# An antibody Fv against a DUF1801 domain-containing protein

The surface covered by this binder was largely helical, with exposed hydrophobic side chains beside a run of acidic residues. It belongs to a DUF1801 domain-containing protein from the Bacteroidota/Chlorobiota group. Everything said here about structure and binding comes from computational prediction rather than measurement.

Target: MTILDQYLKTIPASHHELVQFLDSVITGAAPMLTSSLKWSNLTYGASKNACAIVTHKNHVNLQFFQGAHLNDPQSLLMGTGKDMRHIKYASVDEIDAEYVAILLHQAISR

Starting Fv: VH: QVQLQQPGTELVKPGASVKLSCKASGYNFLFFKMHWVKQRPGQGLEWIGHIRPINGKTNYNEKFKRMATLTVDKSSSTAYMQLSSLTSEDSAVYYCARLVVGGYPEGNYWGQGTSVTVSS VL: EIQMTQTTSSLSASLGDRVTISCRASQDIGVFFNWYQQKPDGTVKLLIYYAKDLASGVPSRFSGSGSGTDYSLTISNLEQEDIATYFCQQFLKLPRTFGGGTKLEIK

Here is the predicted structure of the unmutated complex.
């Protein structure tokens, strides 16, 4: 049983396709990252945490721990915290895999 | 293993339209944008636009918006570009490309290009 | 729209030479910059992404540098197979734009 499979068991089935697609985008863009469950979220990191999938009742967030410091030319990052930012997704068709890879590359480099 | 298959040549008359195909294989077609690029003989590369196969949403270079139309057929993993009202200036090689950079899967793959010749 | 300028349209060099190709952006594009190689048969491949990272399978004699607006591609120890046209590209903003290309020939 993978970490992804463990995470999926903790969230509503209505979000499984969306989370599975986000996982494939993250692992495809950054194969050096490993996943774990932290704070009940699917968290991806190496020496530091880079991003996490955070599931809510009606949407799924891709969270960037250092999101405030990323170059975000499409202005997709949301949030008011000191460092943390996220992108909100309601469906698979909202996910821009190329842009996620751009943000993730920056997050890994920090 | 990733392949983008394009027909080699198309001959068309001025004022006509042509529909160019790009058949993708070796990856999940729905997950990645398909880009189209024009190259006139002996000239540089021009980005025409891209389409997101999962939802059909497009972005066009303003220079091409009035003459190019991007579509996909999800069931055959094929992207299309229709070029309309062609003139001799539209004679070029037209590439389809998956332009993912960095990370995995590295996915910068180009088709072999379709040479379109517009002649009277 | 962001203009990408390669002022040198063609370049001749000898086998074994060190060659540098330049590209300038009309505004700051950071790391959102690529180099492509187009062989004489029309085949296009990514060489360098994010200004300085080598694409898979690209020989270590290729390197990229620069940031902001000024970028360079360097080929050390030039080989016959390096005969090609080299294009820069920005991908910070749409439309994606390419430089005019620099054609490299071996003397």
């Amino acid at each position: 049983m993978t970490i992804l499979d463990q995470y999926l068991k903790t969230i509503p089935a209505s979000h499984h396709e969306l989370v599975q697609f986000l996982d494939s985008v993250i692992t495809g863009a950054a194969p050096m990252l490993t996943s774990s469950l932290k704070w009940s979220n699917l968290t991806y990191g190496a020496s530091k945490n880079a991003c996490a999938i955070v599931t809510h009742k009606n949407h799924v967030n891709l969270q960037f721990f250092q999101g405030a410091h990323l170059n975000d030319p499409q202005s997709l990052l949301m949030g008011t915290g000191k460092d943390m930012r996220h992108i909100k997704y309601a469906s698979v068709d909202e996910i821009d895999a190329e842009y996620v890879a751009i943000l993730l590359h920056q997050a890994i480099s920090r | 293993q990733v392949q983008l298959q394009q027909p080699g040549t198309e001959l068309v008359k001025p004022g006509a339209s042509v529909k160019l195909s790009c058949k993708a294989s070796g990856y999940n077609f729905l997950f990645f944008k398909m880009h189209w690029v024009k190259q006139r003989p002996g000239q540089g590369l021009e980005w025409i636009g891209h389409i997101r196969p999962i939802n059909g949403k497009t972005n066009y270079n303003e220079k091409f918006k009035r003459m190019a139309t991007l579509t996909v057929d999800k069931s055959s993993s094929t992207a299309y570009m229709q070029l309309s009202s062609l003139t001799s200036e539209d004679s070029a090689v037209y590439y389809c490309a998956r332009l993912v950079v960095g990370g995995y899967p590295e996915g910068n793959y180009w088709g072999q290009g379709t040479s379109v010749t517009v002649s009277s | 729209e962001i203009q990408m300028t390669q002022t040198t349209s063609s370049l001749s060099a000898s086998l074994g030479d060190r060659v540098t190709i330049s590209c300038r952006a009309s505004q700051d594009i950071g790391v959102f910059f690529n180099w492509y190689q187009q062989k004489p048969d029309g085949t296009v491949k990514l060489l360098i992404y994010y200004a300085k990272d080598l694409a898979s399978g690209v020989p270590s004699r290729f390197s990229g540098s620069g940031s902001g607006t000024d970028y360079s591609l360097t080929i050390s120890n030039l080989e016959q197979e390096d005969i090609a046209t080299y294009f820069c590209q920005q991908f910070l903003k749409l439309p994606r734009t390419f430089g005019g290309g620099t054609k490299l020939e071996i003397k």

Numbering is sequential along each chain and follows no antibody scheme. At the start, the heavy chain covered target Phe21, Gly28, Pro31 and the stretch from Val92 to Glu98. The light chain lay over target Asn71, Pro73, Ile102 and His105, and also reached Glu98.

## Heavy p.Asn55Ser

Heavy Asn55, in CDR-H2, lay against target Asp93 and hydrogen-bonded to its backbone. Under p.Asn55Ser, the predicted interaction was disfavoured, and the starting design was kept. The candidate gave no reliable pose, but serine may simply have been too short to replace the amide.

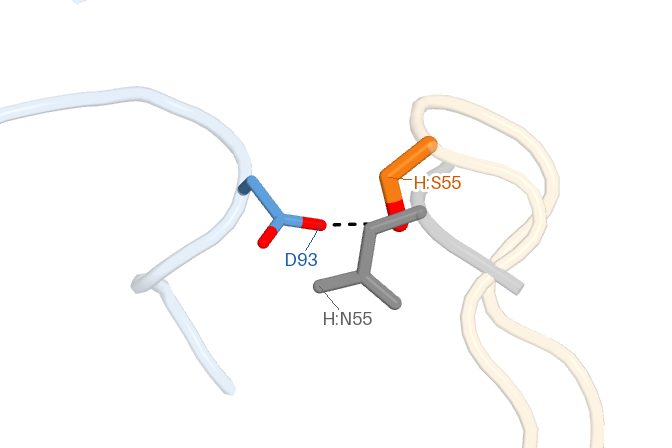
Heavy p.Asn55Ser beside target Asp93, with the old side chain gray, the new one orange and target residues blue. These views use one predicted model apiece and draw its polar contacts as dashes; the description keeps to bonds found in a majority of the models.

## Heavy p.Leu99Phe

Heavy Leu99, at the base of CDR-H3, only grazed target Glu98. I'd call p.Leu99Phe a predicted winner for binding, and it was carried forward. The ring made equally little contact. Elsewhere, light Phe32 reached target Gln106, while heavy Val100 stopped packing against target Glu98. Any benefit was probably indirect, perhaps through the seating of the loop.

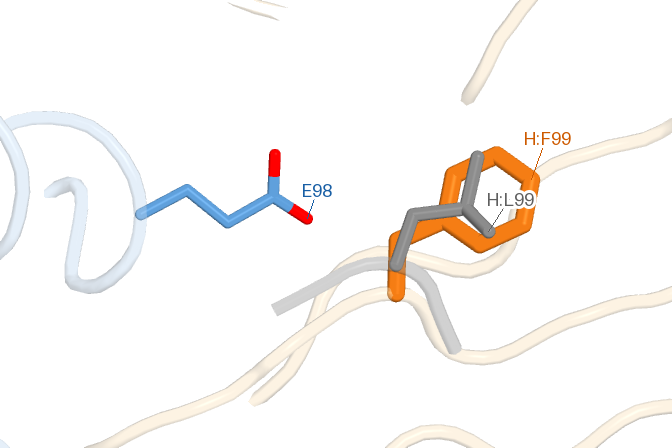
Heavy p.Leu99Phe near target Glu98.

## Light p.Tyr50Lys

Light Tyr50, in CDR-L2, rested against target His105. With p.Tyr50Lys, the binder was expected to bind far less tightly than the best design so far. No dependable pose emerged. A flexible, charged chain was presumably a poor substitute for a broad ring against the histidine.

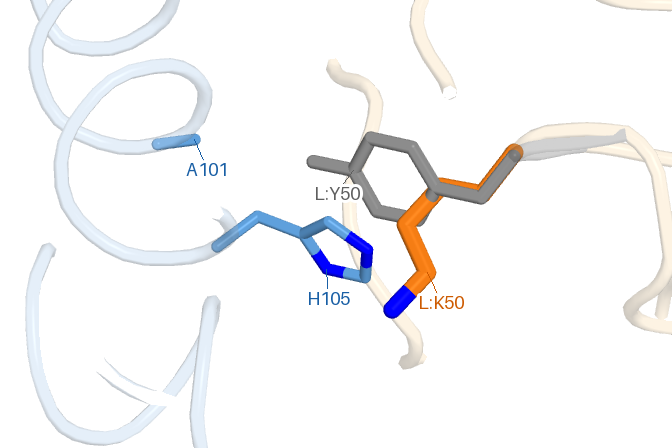
Light p.Tyr50Lys, overlaid on the earlier pose, with target Ala101 and His105.

## Heavy p.Arg52Asp/light p.Phe91Leu

Heavy Arg52, in CDR-H2, hydrogen-bonded to the backbone of target Asp93 and Ile95 and lay against Asp96. Light Phe91, in CDR-L3, contacted target Ile102. Predicted binding strength fell far below that of the best design so far, and the complex could not be modelled with confidence. Aspartate cannot donate hydrogen bonds to backbone carbonyls and would face an acidic loop, making it the likelier cause, though it was not tested alone.

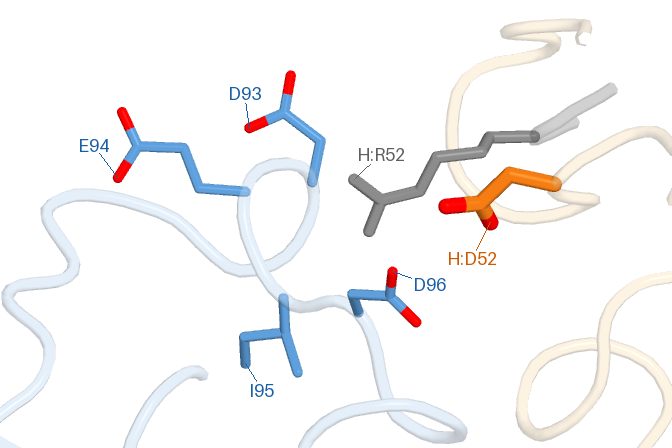
Heavy p.Arg52Asp against target residues Asp93 to Asp96.

## Heavy p.Arg52His/p.Asn55Tyr

Heavy Arg52 and Asn55 both bonded to the backbone of target Asp93, with the arginine also reaching Ile95 and Asp96. Predicted affinity went down sharply, and the pair was dropped. The pose was uncertain. Histidine is shorter than arginine and mostly uncharged, while tyrosine is much bulkier than asparagine, so either could have disrupted the backbone bonds.

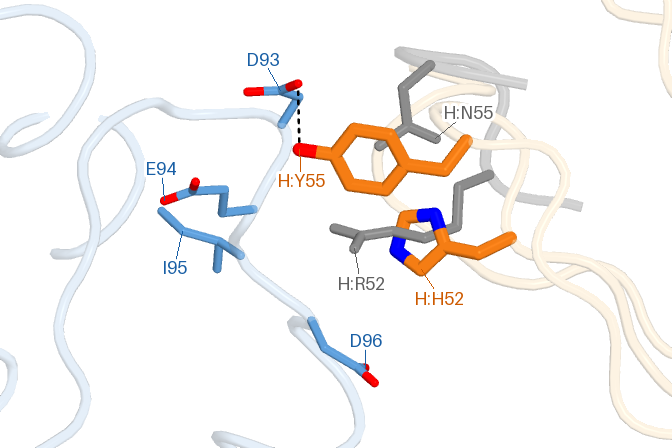
Heavy p.Arg52His/p.Asn55Tyr against target residues Asp93 to Asp96.

## Heavy p.Phe99Trp/light p.Phe32Gly

Heavy Phe99 skimmed target Glu98, while light Phe32, in CDR-L1, covered target Ile102 and Gln106. The computed verdict was strongly destabilizing for binding, and neither mutation was kept. No trustworthy pose was found. Glycine would have left target Ile102 less covered, and tryptophan may have crowded the base of CDR-H3.

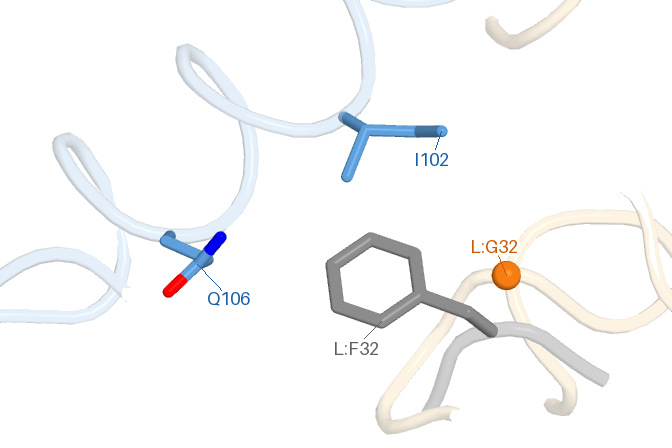
Light p.Phe32Gly with target Ile102 and Gln106.

## Heavy p.Arg52Lys/light p.Gly30Ser

Heavy Arg52 held the backbone of target Asp93 and Ile95 and touched Asp96, whereas light Gly30, in CDR-L1, had no consistent contact. Under this pair, the predicted interaction was favoured, and the candidate became the best design so far.

Heavy Lys52 kept the backbone hydrogen bonds but no longer packed against target Asp96, and light Ser30 made no lasting contact. Lysine preserved a long, positively charged donor, which probably explains why it was tolerated. The contacts did not explain the gain or show which mutation supplied it.

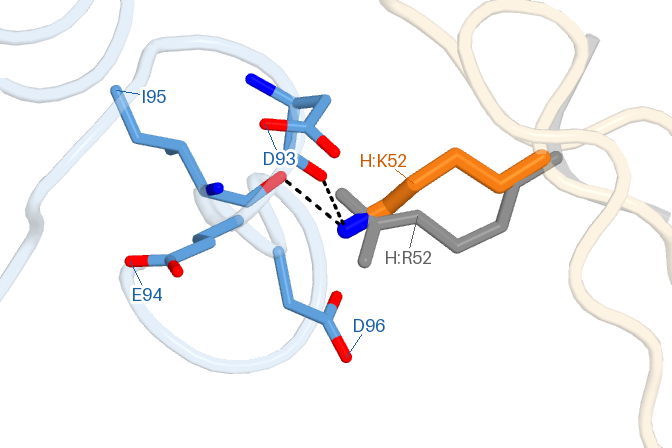
Heavy p.Arg52Lys against target residues Asp93 to Asp96.

## Heavy p.Phe32Arg/p.Lys33Tyr

In CDR-H1, heavy Phe32 lay against target Phe21 and Ala97, and heavy Lys33 formed salt bridges with target Asp96 and Glu98. I'd call this pair a heavy loser for predicted binding, and it was discarded. It produced no credible pose. The mutations put a charge at a hydrophobic contact and removed one from an acidic patch, and either could have been costly.

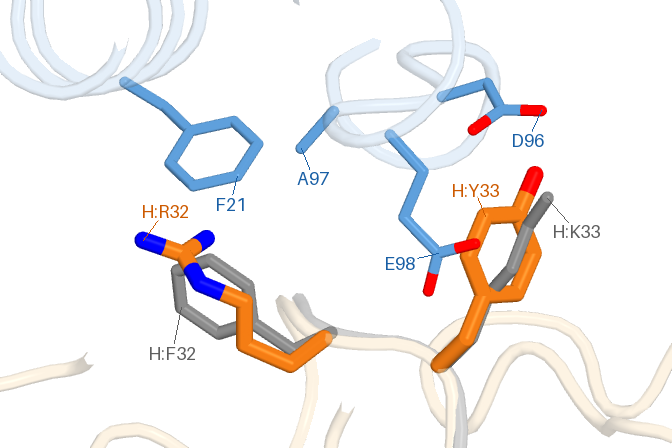
Heavy p.Phe32Arg/p.Lys33Tyr, overlaid on the earlier pose, with target Phe21, Asp96, Ala97 and Glu98.

## Heavy p.Gly103Asp/light p.Tyr50Arg

Heavy Gly103, in CDR-H3, brushed target Gly28, Ala29 and Pro31, and light Tyr50 lay against target His105. With these mutations, the binder was expected to bind less tightly, so they were set aside.

Heavy Asp103 still brushed target Gly28 and Ala29, and light Arg50 still packed against target His105. Arginine's flat end may have partly mimicked the ring. The loss could have come from its charge or from an aspartate with no evident partner.

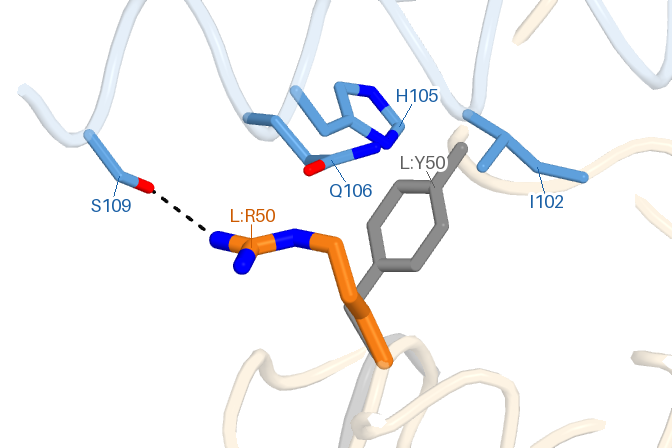
Light p.Tyr50Arg with target Ile102, His105, Gln106 and Ser109, the earlier binder overlaid on the new pose.

## Heavy p.Ile54Phe/p.Asn55Glu

Heavy Ile54, in CDR-H2, leaned on target Asp93, and heavy Asn55 bonded to that residue's backbone. Modelled binding strength was far lower than for the best design so far, with no convincing pose. Glutamate would have brought like charges together, and phenylalanine may have been too large for the turn.

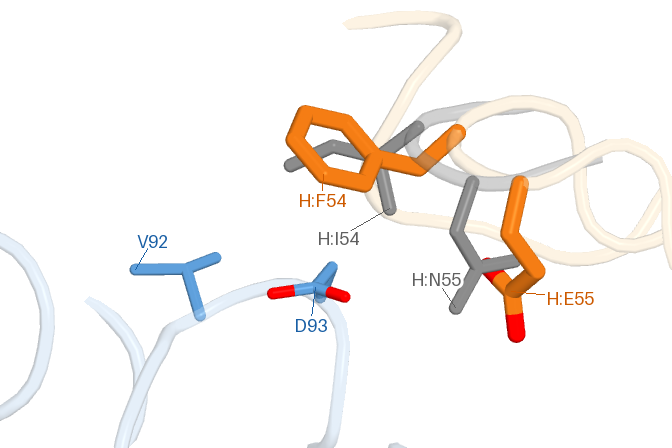
Heavy p.Ile54Phe/p.Asn55Glu with target Val92 and Asp93.

## Heavy p.Tyr104Gln/light p.Tyr50Leu

Heavy Tyr104, in CDR-H3, lay over target Gly28, and light Tyr50 over target His105. Predicted affinity stayed about the same, and the pair was not adopted.

Heavy Gln104 hydrogen-bonded to the backbone of target Gly28, light Leu50 only grazed target His105, and heavy Val101 gained contact with target Ile102. The new contacts may have offset the reduced packing against the histidine.

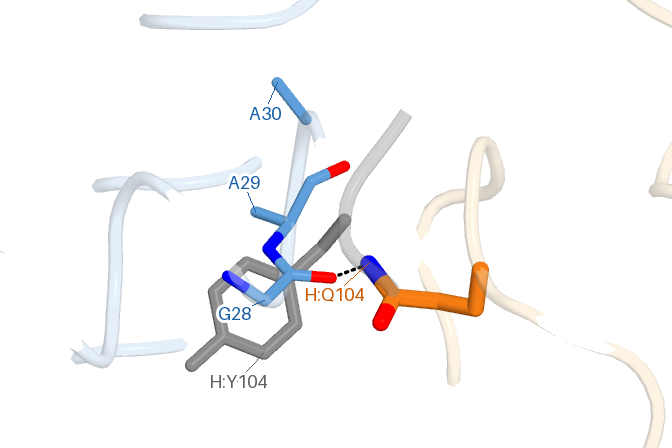
Heavy p.Tyr104Gln with target Gly28, Ala29 and Ala30, the earlier binder overlaid on the new pose.

## Heavy p.Gly102Ser

Heavy Gly102, in CDR-H3, made marginal contact with target Gly28. The computed verdict was roughly neutral for binding, and glycine stayed. Serine made similarly faint contact with target Ala29, suggesting that a small side chain fitted here without contributing much.

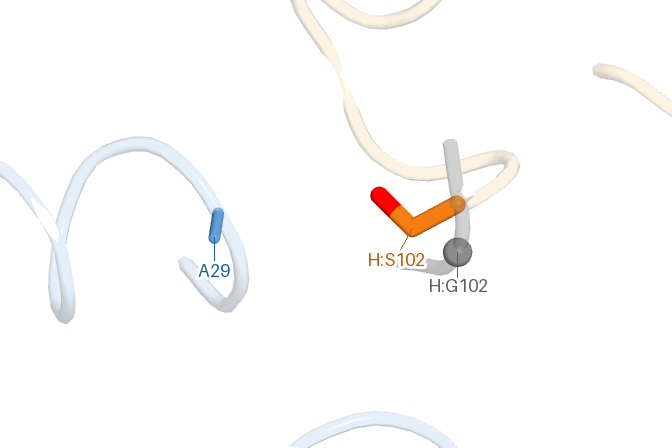
Heavy p.Gly102Ser near target Ala29, the earlier binder overlaid on the new pose.

## Heavy p.Ile54Leu/light p.Tyr50Asp

Heavy Ile54 contacted target Asp93, and light Tyr50 contacted target His105. Under this pair, the predicted interaction was strongly disfavoured, and the candidate was dropped. Its pose remained unresolved. Replacing a ring with a short acid was the more drastic change, but leucine's different branching could also have mattered.

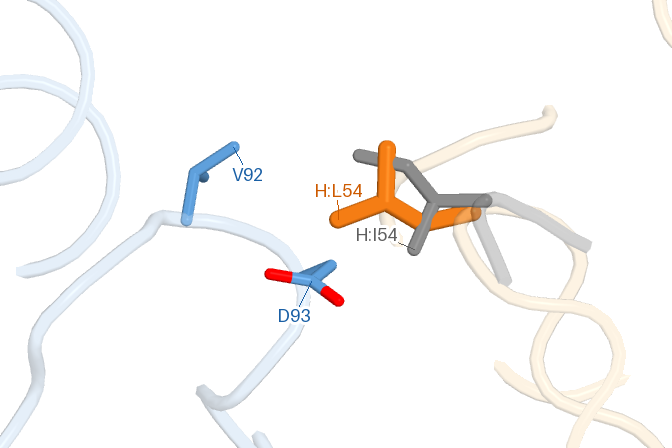
Heavy p.Ile54Leu, overlaid on the earlier pose, with target Val92 and Asp93.

## Light p.Phe32Met/p.Leu92Tyr

Light Phe32 covered target Ile102 and Gln106, and light Leu92, in CDR-L3, sat against target Pro73. I'd call the pair a predicted winner, and it became the best design so far.

Light Met32 kept target Ile102 and exchanged Gln106 for Pro73, which light Tyr92 also contacted. Heavy Phe31 reached target Glu17, and heavy Val100 packed against target Ala97 and Glu98. Flexible methionine may have bridged the hydrophobic residues better, and aromatic rings often pair well with proline, but neither mutation was isolated.

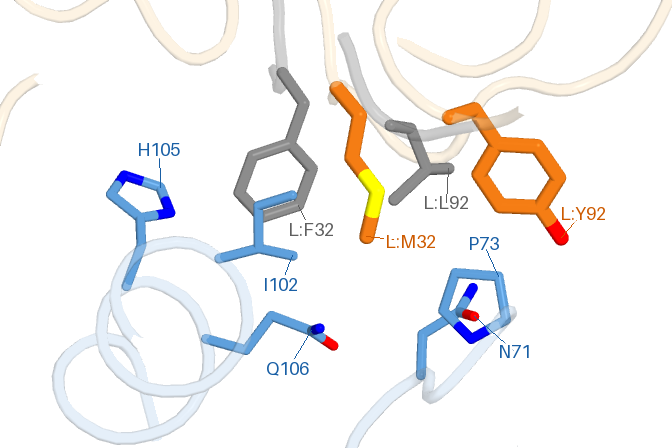
Light p.Phe32Met/p.Leu92Tyr with target Asn71, Pro73, Ile102, His105 and Gln106.

## Heavy p.Gly102Val

Heavy Gly102 now skimmed target Val25, Gly28 and Ala29. With p.Gly102Val, the binder was expected to bind less tightly, and glycine was again retained.

Valine packed against target Ala29, and heavy Asn55 and Tyr104 gained hydrogen bonds to the target backbone. However, heavy Phe31 lost target Glu17 and Val92, and heavy Phe32 lost target Phe21. Since serine had been tolerated, the branched side chain may have been bulky enough to disturb CDR-H1's fit.

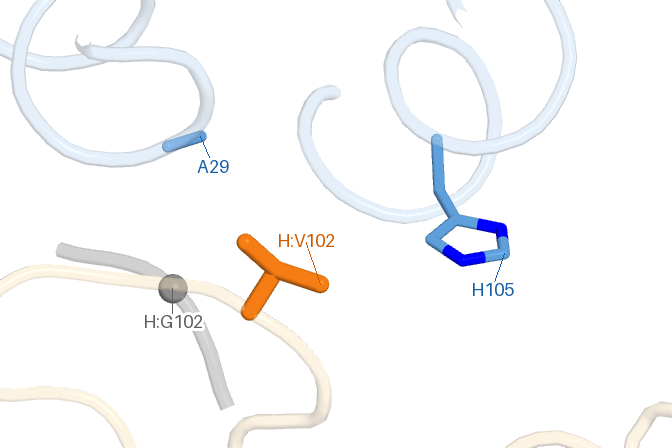
Heavy p.Gly102Val with target Ala29 and His105, the earlier binder overlaid on the new pose.

## Heavy p.Val100Ile/light p.Asp53Lys

Heavy Val100, in CDR-H3, fitted against target Ala97 and Glu98, and light Asp53, in CDR-L2, hydrogen-bonded to target His105. Predicted binding strength came out below that of the best design so far, which was kept.

Heavy Ile100 only grazed target Glu98, while light Lys53 still bonded to target His105. Heavy Asn55 gained packing against target Asp93, and heavy Glu106 lost target Gly28. Isoleucine may have fitted less well, although the charge reversal could also have contributed.

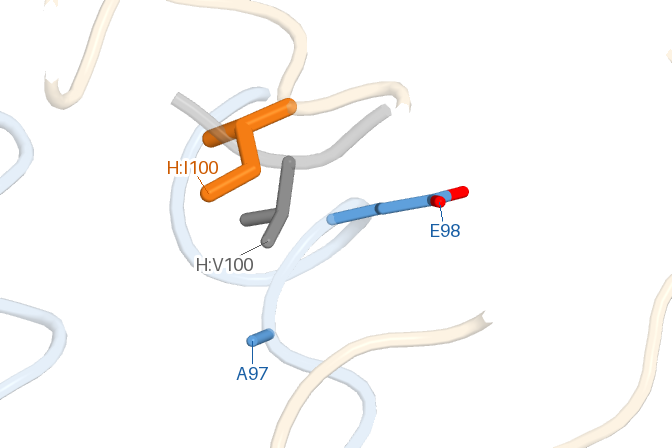
Heavy p.Val100Ile with target Ala97 and Glu98.

## Heavy p.Glu106Asp/light p.Tyr50Leu

Heavy Glu106, in CDR-H3, touched target Gly28. Light Tyr50 lay against target Ile102 and His105 and bonded to the Ile102 backbone. Predicted affinity went down, and the pair was left behind.

Heavy Asp106 had no regular contact, light Leu50 only brushed target His105, and the pose shifted. Heavy Phe31 and Phe32 lost target Glu17, Val92 and Phe21, while new contacts formed with target Ser24, Ala29 and Asp93. Light Leu50 had appeared in a neutral candidate, so the loss may reflect its different partner mutation or the tyrosine's greater role by this stage.

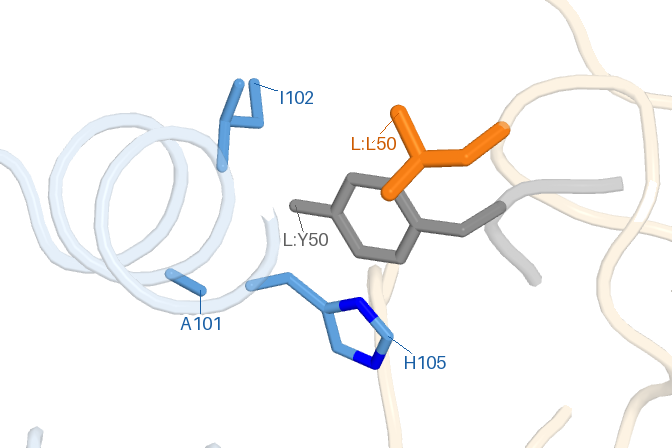
Light p.Tyr50Leu with target Ala101, Ile102 and His105.

## Light p.Phe91Leu/p.Leu94Tyr

In CDR-L3, light Phe91 contacted target Ile102, while light Leu94 had no persistent contact. The computed verdict was stabilizing for binding, and both mutations were kept.

Light Leu91 only skimmed target Ile102, and light Tyr94 lightly touched target Gln74 and Glu98. Heavy Asn55 gained a hydrogen bond to target Asp93, and light Ser30 settled against target Asn71. The salt bridge from light Arg96 to target Glu98 disappeared, as did heavy-chain contacts with target Glu17 and Gly28. These trades did not clearly explain the gain. Leucine's acceptance here did suggest that heavy p.Arg52Asp had driven the earlier loss when the two were paired.

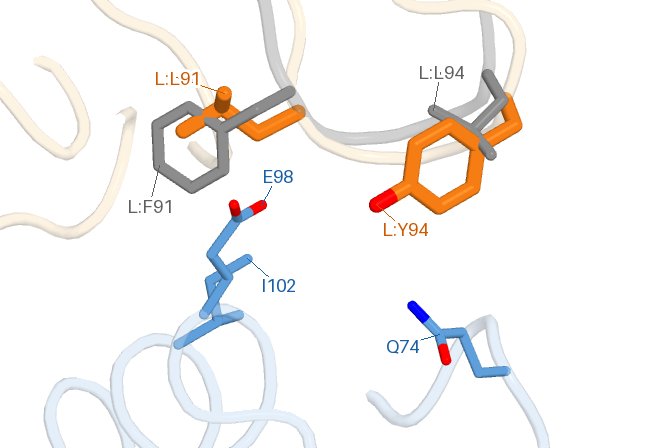
Light p.Phe91Leu/p.Leu94Tyr with target Gln74, Glu98 and Ile102.

## The resulting design

The best design overall carried heavy p.Arg52Lys/p.Leu99Phe and light p.Gly30Ser/p.Phe32Met/p.Phe91Leu/p.Leu92Tyr/p.Leu94Tyr. It was predicted to bind far better than the starting Fv, with a confidently modelled interface.

Final Fv: VH: QVQLQQPGTELVKPGASVKLSCKASGYNFLFFKMHWVKQRPGQGLEWIGHIKPINGKTNYNEKFKRMATLTVDKSSSTAYMQLSSLTSEDSAVYYCARFVVGGYPEGNYWGQGTSVTVSS VL: EIQMTQTTSSLSASLGDRVTISCRASQDISVMFNWYQQKPDGTVKLLIYYAKDLASGVPSRFSGSGSGTDYSLTISNLEQEDIATYFCQQLYKYPRTFGGGTKLEIK

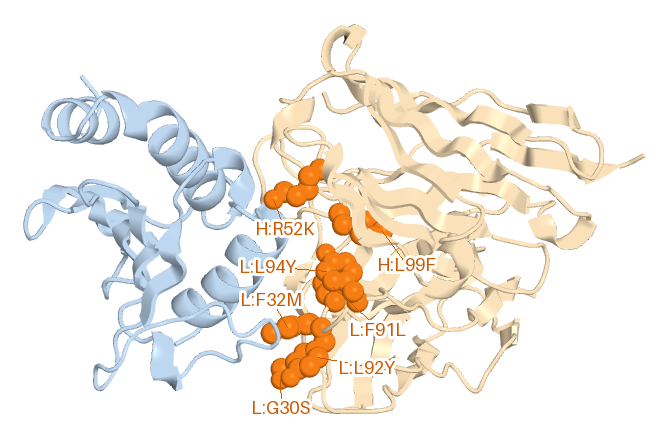
The whole final complex, with the target pale blue, the binder pale orange and side chains that differ from the start as orange spheres.

## What the predictions favoured

Along target Asp93 to Glu98, the predictions favoured positive charge and hydrogen-bond donors. Heavy 52 suited lysine or arginine, reaching the backbone of target Asp93 and Ile95. Heavy Asn55 bonded to target Asp93, heavy Lys33 paired with target Asp96, and heavy His35 bonded to target Glu98. Heavy Ile54 and Val100 supplied compact packing alongside.

The hydrophobic contacts favoured heavy Phe31 and Phe32 against target Phe21 and Ala97, and light Met32 and Tyr92 around target Pro73, with the methionine also covering Ile102. Tyrosine at light 50 was never bettered against target Ile102 and His105. Light Ser30 and Asp53 added hydrogen bonds to target Asn71 and His105 respectively. Phenylalanine was preferred to leucine at heavy 99 despite minimal direct contact.

The predictions argued against acids at heavy 52 or 55, shortening heavy Asn55, charged residues at light 50, glycine at light 32 and valine's bulk at heavy 102. Much of this evidence came from paired mutations, so the firmest cautions were those tested alone: heavy p.Asn55Ser, heavy p.Gly102Val and light p.Tyr50Lys.